# Designing a nanobody against yeast Nup100

The target is the peptidase S59 domain of nucleoporin NUP100/NSP100 from Saccharomyces cerevisiae.

Target sequence: KNNYYISPSIETLGNKSLIELRKINNLVIGHRNYGKVEFLEPVDLLNTPLDTLCGDLVTFGPKSCSIYENCSIKPEKGEGINVRCRVTLYSCFPIDKETRKPIKNITHPLLKRSIAKLKENPVYKFESYDPVTGTYSYTIDHP

Starting nanobody, numbered sequentially along the chain: QVQLVESGGGMVQPGGSLRLSCAASGFTFSKYYMSWVRRAPGKGPEWVSTISDGGEDKYYADSVKGRFTISRDNAKNTLYLQMNSLKPEDTALYYCARMRNKITPFLNDYYWGQGTQVTVSS

A model of the two together, with the target as the first chain:
């Protein structure tokens, strides 16, 4: 899985007992180019093949992150990795519809309006947006 | 092809009630958060309510809290909006919207139905 990283490492996770795998704290799955997911509650990896975490259960693309999209049966709320998490996405700049180019000017009125729209989403709870880098963070109660 | 068909709109007097339905097809309904969005005459879209894929979490705009109830029946692939204590300002074309299960900020990423008209007047 090119450019993905995970903490704790796959080696560390693979050495844990079955009891320990049911309560893994501070799991992070990231992609060097696109973003990261920080699981804010303990995850249960007992029934999750570790090799499916990066790039299968958690997938990144430009300005996007999906969790459980490729899974036919998603765990119940609070099970597996279906827990509260923080998602950070890199290089998220709105596109000016007339010029068709990213808006990187921090004083641009369309940028301010776009940021305000991010804050209005009741499911993806806004945390921060850095207009210099286009780094966007939000939390979601369960993916 | 994703298809969302709203129904249940109509004309009611202030204080009345209506129940909107949205029949969904062309996708696995139970995997998606669903929303109601409305558009009043001369205004842009206004978010009304959202429900999680399992139906356990429900979210409402302040303007409708306590009066509207969102629900879903995953066995029937149907989304509902129970609207009580209707006011003239609730007059709008109401749309069923499928939220993406993938977050892409700054993109218009909903699928929309055709809408059902709700008119609240004396």
């Amino acid at each position: 899985k090119n450019n993905y990283y995970i903490s704790p490492s796959i080696e560390t996770l693979g050495n844990k007992s079955l009891i320990e795998l049911r309560k893994i704290n501070n799991l992070v799955i990231g992609h060097r180019n696109y973003g990261k997911v920080e699981f804010l509650e303990p995850v249960d990896l007992l029934n999750t093949p570790l090799d499916t975490l990066c790039g299968d259960l958690v997938t990144f693309g430009p300005k996007s992150c999906s969790i459980y999209e490729n899974c036919s049966i998603k765990p119940e709320k609070g099970e597996g990795i279906n827990v509260r998490c923080r998602v950070t996405l890199y290089s998220c700049f709105p596109i000016d519809k007339e010029t068709r180019k990213p808006i990187k000017n921090i004083t641009h009125p369309l940028l301010k309006r776009s940021i305000a729209k991010l804050k209005e989403n009741p499911v993806y709870k806004f945390e921060s947006y850095d207009p210099v880098t286009g780094t966007y963070s939000y939390t979601i109660d369960h993916p | 092809q994703v298809q969302l068909v709203e129904s249940g709109g109509g004309m009611v007097q202030p204080g009345g009630s209506l129940r909107l339905s949205c029949a969904a097809s062309g996708f696995t309904f139970s995997k998606y958060y669903m929303s109601w969005v409305r558009r009043a005459p001369g205004k842009g879209p206004e978010w009304v309510s959202t429900i999680s894929d399992g139906g356990e979490d429900k979210y409402y705009a302040d303007s409708v809290k306590g009066r509207f109830t969102i629900s879903r029946d995953n066995a029937k692939n149907t989304l509902y909006l129970q609207m009580n204590s209707l006011k003239p300002e609730d007059t709008a074309l109401y749309y069923c919207a499928r939220m993406r299960n993938k977050i892409t900020p700054f993109l218009n990423d909903y699928y929309w139905g055709q809408g059902t008209q709700v008119t609240v007047s004396s």

Every structure and outcome here comes from computational prediction rather than measurement.

## 1. Y33->M

What is the binding outcome of Y33->M? A predicted reduction. In the starting binder, the CDR1 residue Y33 rests against target V123. Methionine replaces its flat ring with a flexible chain, which may cover the valine less well, but the variant cannot be placed reliably enough to check. The starting design remains the running best.

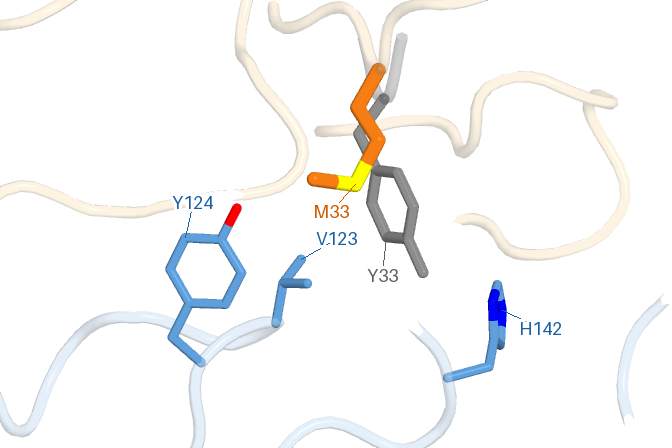
Y33->M near target V123, Y124 and H142, with the old side chain gray, the new one orange and target residues blue. Each close-up shows one of several predicted models, with close polar atoms joined by dashes; only those that persist from model to model count as bonds in the text.

## 2. I103->F

Would the I103->F variant outcompete the running best for the target? Plausibly not; they are predicted to be evenly matched. I103, in CDR3, lies against target Y124 and Y138. Phenylalanine is larger and also hydrophobic, but its position here is uncertain, so contacts cannot explain the tie. Isoleucine stays.

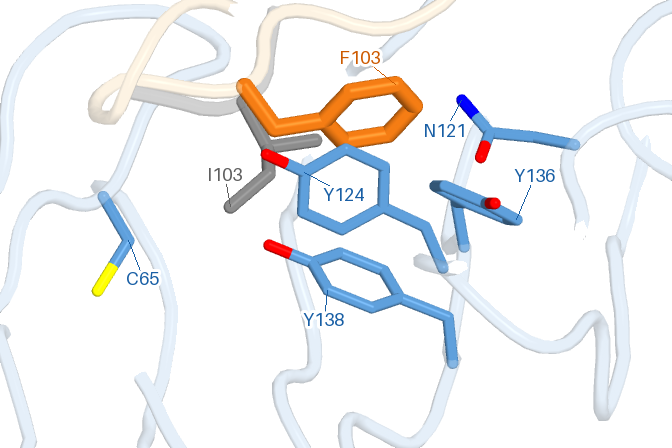
I103->F beside target Y124, Y136 and Y138.

## 3. D57->S

What is the verdict on D57->S? Beneficial, by prediction. D57, in CDR2, forms a salt bridge with target K77 and a hydrogen bond with target H142. Serine gives up the bridge but keeps the bond and settles against H142.

Nearby, binder Y33 gains a hydrogen bond to the H142 backbone and binder E56 meets K77 and H142, although binder R100 loses its backbone bond to target Y124. A small neutral side chain seems to let the loop fit more closely. This becomes the running best.

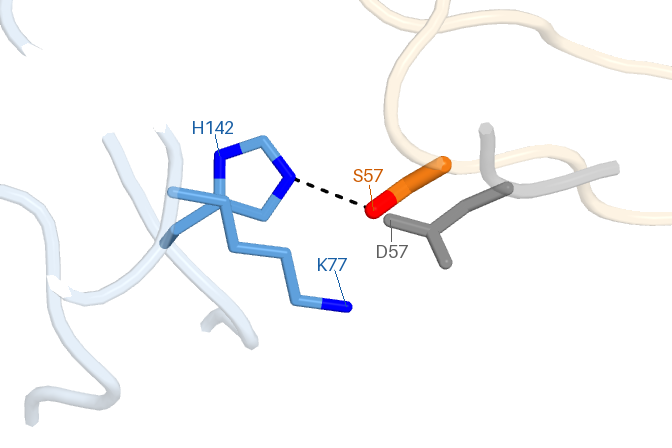
D57->S with target K77 and H142.

## 4. E56->H

Does E56->H disrupt the binder's association with the target? Yes, the predicted disruption is large. E56, in CDR2, lies along target K77 and H142. A stiff ring may fit poorly where a flexible chain sits, but the variant has no trustworthy placement to confirm this. The mutation is dropped.

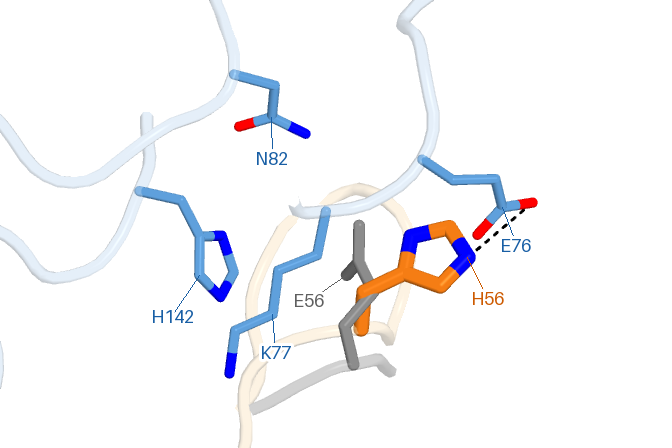
E56->H near target E76, K77 and H142.

## 5. E56->D/I103->F

Does E56->D/I103->F strengthen binding to the target? No, binding is predicted to weaken. The shorter D56 forms a salt bridge with target K77 but no longer reaches target H142, and binder Y33 and S57 both lose their hydrogen bonds to that histidine. F103 keeps isoleucine's contacts with target Y124, Y136 and Y138, adding L89 and a backbone bond to C65.

The losses around H142 may outweigh these gains, though the pair does not show which mutation is responsible. Neither is kept.

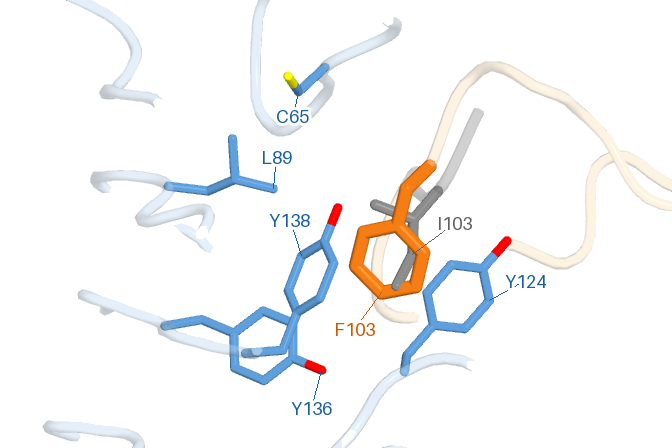
I103->F among target C65, L89, Y124, Y136 and Y138.

## 6. S52->T/F106->V

What does S52->T/F106->V do to binding? It brings a slight predicted reduction. Either residue at CDR2 position 52 only grazes target H142. In CDR3, F106 fills a largely hydrophobic site formed by target C92, F93, P94, S114, L118 and Y129, whereas valine finds no lasting contact.

The binder also shifts, and its E56 gains a salt bridge with target K74, perhaps offsetting some of the lost packing. The two mutations are not separated, and both are discarded.

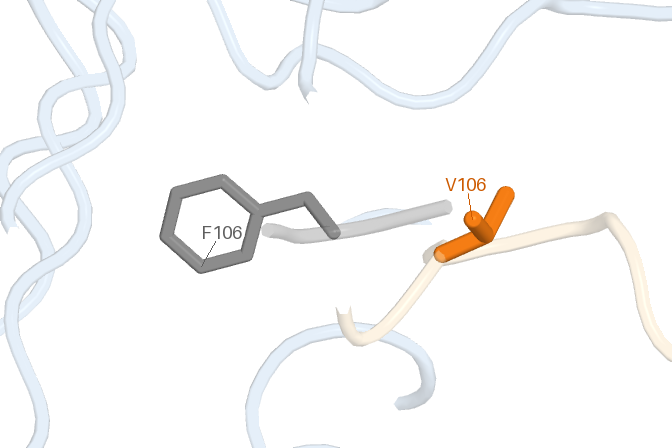
F106->V, with the old binder laid onto the new pose and no target residue close enough to draw.

## 7. I103->F

Would I103->F outcompete the running best now that it carries S57? No, the prediction is that it would probably lose. Both side chains touch target Y124, Y136 and Y138, so the contacts offer no explanation. The running best is unchanged.

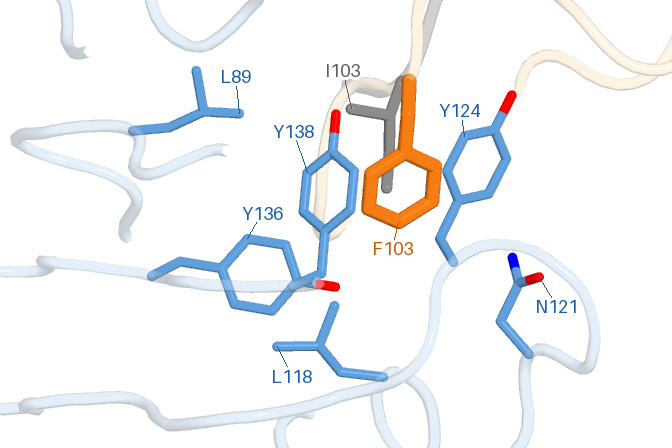
I103->F with target L89, L118, Y124, Y136 and Y138.

## 8. Y33->W/M99->F

What is the verdict on Y33->W/M99->F? Neutral, as modelled. W33 keeps the contact with target V123 and leans on target H142, but lacks tyrosine's hydrogen bond to that residue's backbone. In CDR3, F99 retains methionine's contact with V123 and adds target Y124, while binder I103 loses target Y136. Gains and losses may simply cancel, and the pair is not carried forward.

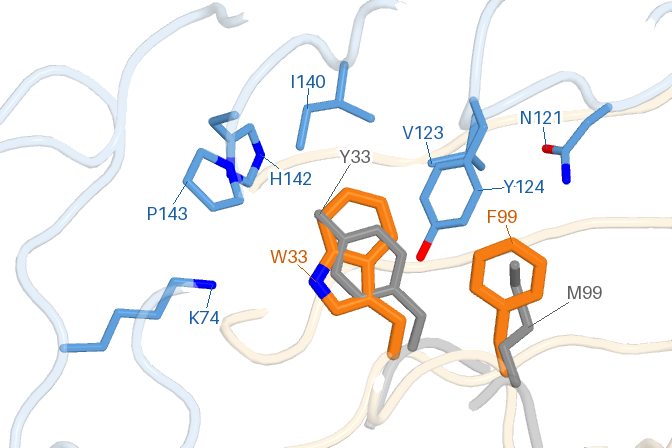
Y33->W/M99->F around target V123, Y124 and H142.

## 9. K31->R

Does K31->R disrupt association with the target? No, association is expected to be essentially unaffected. K31, in CDR1, only brushes target E69 and C71, while arginine hydrogen-bonds to both backbones. Such bonds may add little when they replace bonds to water, and binder S57 also stops resting against target H142. Lysine stays.

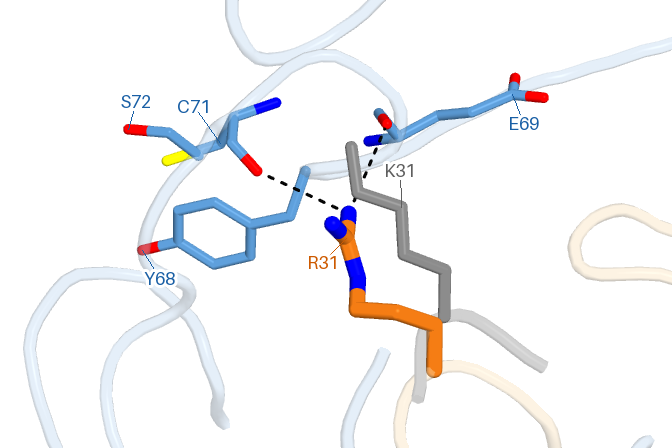
K31->R beside target Y68, E69, C71 and S72.

## 10. N101->L/I103->F

Does N101->L/I103->F strengthen binding? Yes, the prediction is for stronger binding. In CDR3, N101 scarcely reaches target E69 and Y124, whereas leucine sits against E69, possibly using the nonpolar stretch of the glutamate. F103 contacts the same target tyrosines as isoleucine, and binder M99 loses its contact with target V123.

Since I103->F alone is probably unfavorable in step 7, the gain likely depends on leucine, either by itself or together with phenylalanine. Both mutations enter the running best.

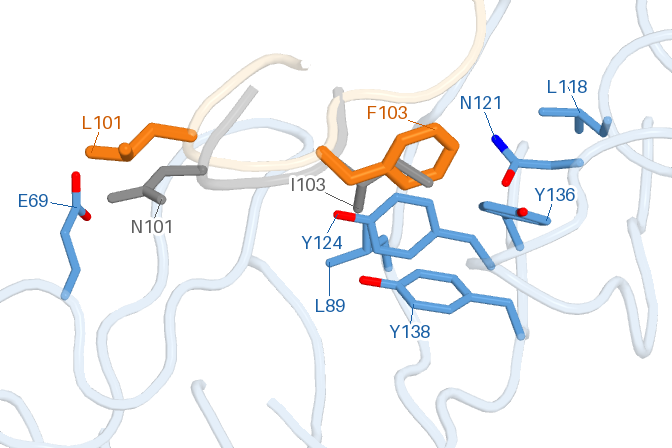
N101->L/I103->F with target E69, Y124, Y136 and Y138.

## 11. S52->Y

What is the binding outcome of S52->Y? A slight computed reduction. Serine hardly meets target H142, while tyrosine presses against target V123 and H142 and bonds to the histidine's backbone. Binder E56, however, loses its contact with target K77. The added bulk may disturb the fit of CDR2 enough to cancel these gains. Serine is retained.

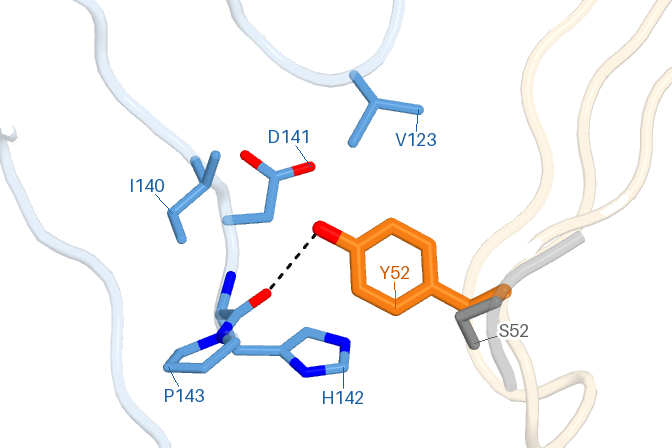
S52->Y near target V123, D141 and H142.

## 12. E56->S/K102->V

Would the E56->S/K102->V variant outcompete the running best? No, it is predicted to lose. S56 still touches target K77 but falls short of target H142. In CDR3, K102 lies against target S64 and forms a salt bridge with target E69, whereas the short, uncharged valine only skims that surface. Either loss could account for the result, and neither mutation is kept.

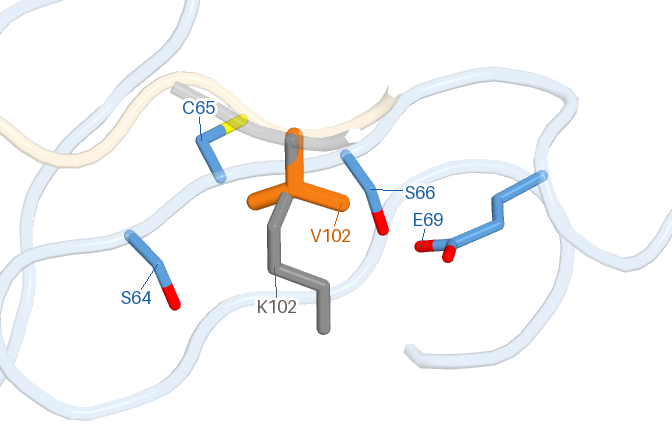
K102->V beside target S64, C65, S66 and E69.

## 13. Y59->R

What is the verdict on Y59->R? Strongly detrimental, by prediction. Y59, in CDR2, covers target V123 and hydrogen-bonds to target D141. Arginine could in principle pair with that aspartate, but no dependable bound arrangement emerges. A reasonable inference is that this spot favors a ring with a polar tip over a long charged chain. Tyrosine stays.

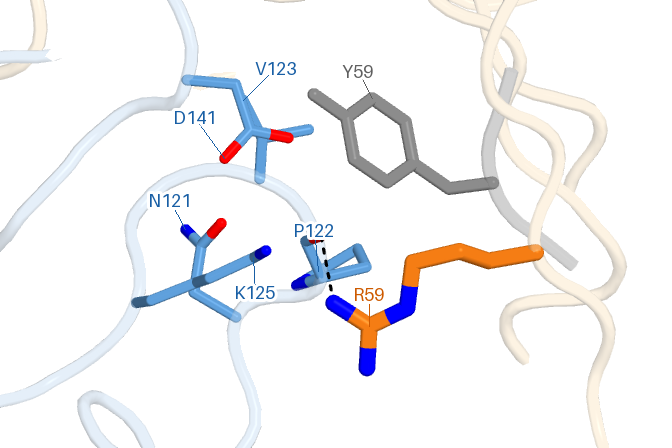
Y59->R near target P122, V123, K125 and D141.

## 14. E56->Q

Does E56->Q disrupt association with the target? No, predicted association is slightly promoted. Glutamate contacts target K77 and H142; glutamine instead lies along target E76 and K77 and hydrogen-bonds to the K77 backbone. It keeps glutamate's length and flexibility, adds a hydrogen-bond donor and removes a negative charge near E76, any of which may help. This becomes the running best.

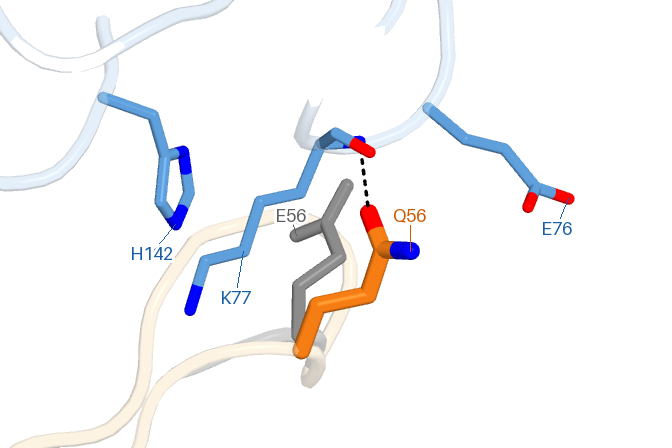
E56->Q with target E76, K77 and H142.

## 15. T104->D

Does T104->D strengthen binding? No, modelled binding gets weaker. T104, in CDR3, rests on target K63, and aspartate adds a salt bridge to that contact. Elsewhere, among other rearrangements, binder S57, Y59 and L101 lose packing against target H142, P122 and E69, respectively. The bridge may not repay those losses and the cost of taking water away from a charge. Threonine is retained.

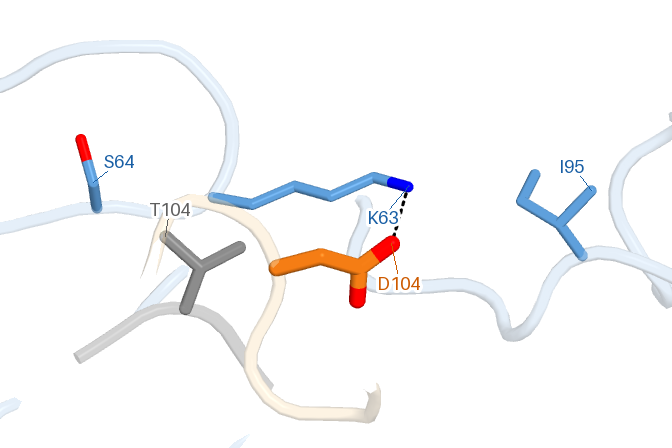
T104->D beside target K63, S64 and I95.

## 16. L101->Y/F103->Y

What does L101->Y/F103->Y do to binding? A slight reduction is predicted. Both tyrosines keep the earlier contacts, with Y101 adding a hydrogen bond to the backbone of target E69 and Y103 adding one to target Y136. Binder S57 loses its packing against target H142. Burying the hydroxyls may cost more than their bonds return, but neither mutation can be singled out. Both are dropped.

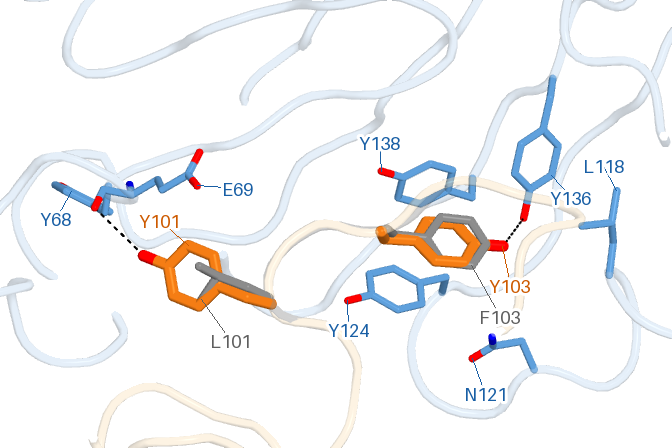
L101->Y/F103->Y among target E69, Y124, Y136 and Y138.

## 17. T50->M

Would the T50->M variant outcompete the running best? No, it is expected to lose. T50, in CDR2, touches target V123. The longer methionine also reaches target P122, while binder Y59 loses its own contact with that proline, suggesting that the new side chain crowds a useful neighbor. Threonine stays.

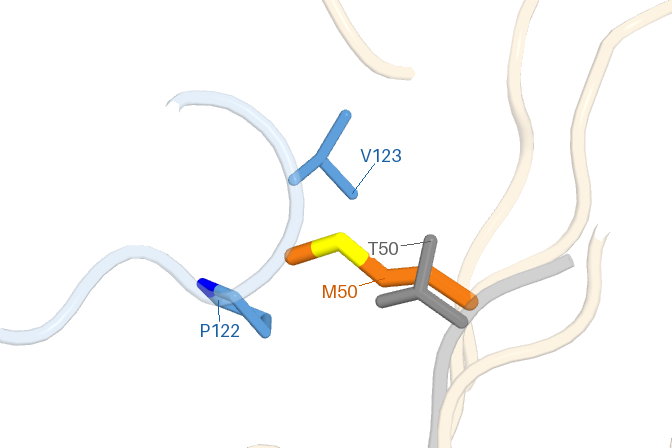
T50->M with target P122 and V123.

## The overall best design

The best design carries E56->Q/D57->S/N101->L/I103->F. It is predicted to bind far better than the starting nanobody, with moderate confidence in the modelled interface.

Final sequence: QVQLVESGGGMVQPGGSLRLSCAASGFTFSKYYMSWVRRAPGKGPEWVSTISDGGQSKYYADSVKGRFTISRDNAKNTLYLQMNSLKPEDTALYYCARMRLKFTPFLNDYYWGQGTQVTVSS

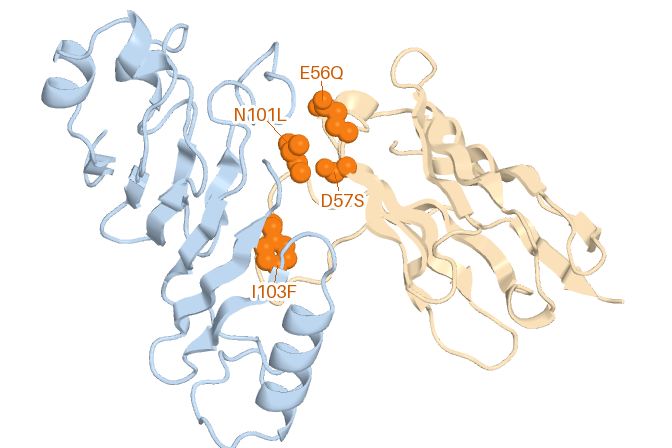
The whole final complex, with the target pale blue, the binder pale orange and side chains that differ from the start as orange spheres.

## What this target wants from a binder

The predictions favor a hydrophobic CDR3 tip. Binder F103 meets target Y124, Y136 and Y138; binder P105 meets target L89, C92 and Y136; and the large ring of binder F106 fills the site around target F93 and L118. Phenylalanine at 103 is favored only alongside leucine at 101. That leucine and the positively charged K102 both engage target E69, while neutral T104 is preferred to aspartate beside target K63.

Around target P122 and V123, the favored binder has aromatic Y33, W47 and Y59 with a compact T50, although W47, like P105, is never varied. Toward target E76, K77 and H142, the predictions prefer a long, neutral, polar residue at binder position 56 and a small one at 57. Binder D53, also unvaried, supplies a salt bridge to target K74.

The predictions argue most strongly against histidine at binder position 56 and arginine at 59, then against methionine at 33 or 50 and aspartate at 104, and mildly against tyrosine at 52. An extra salt bridge or hydrogen bond does not reliably improve predicted binding, especially when existing contacts are lost along the way.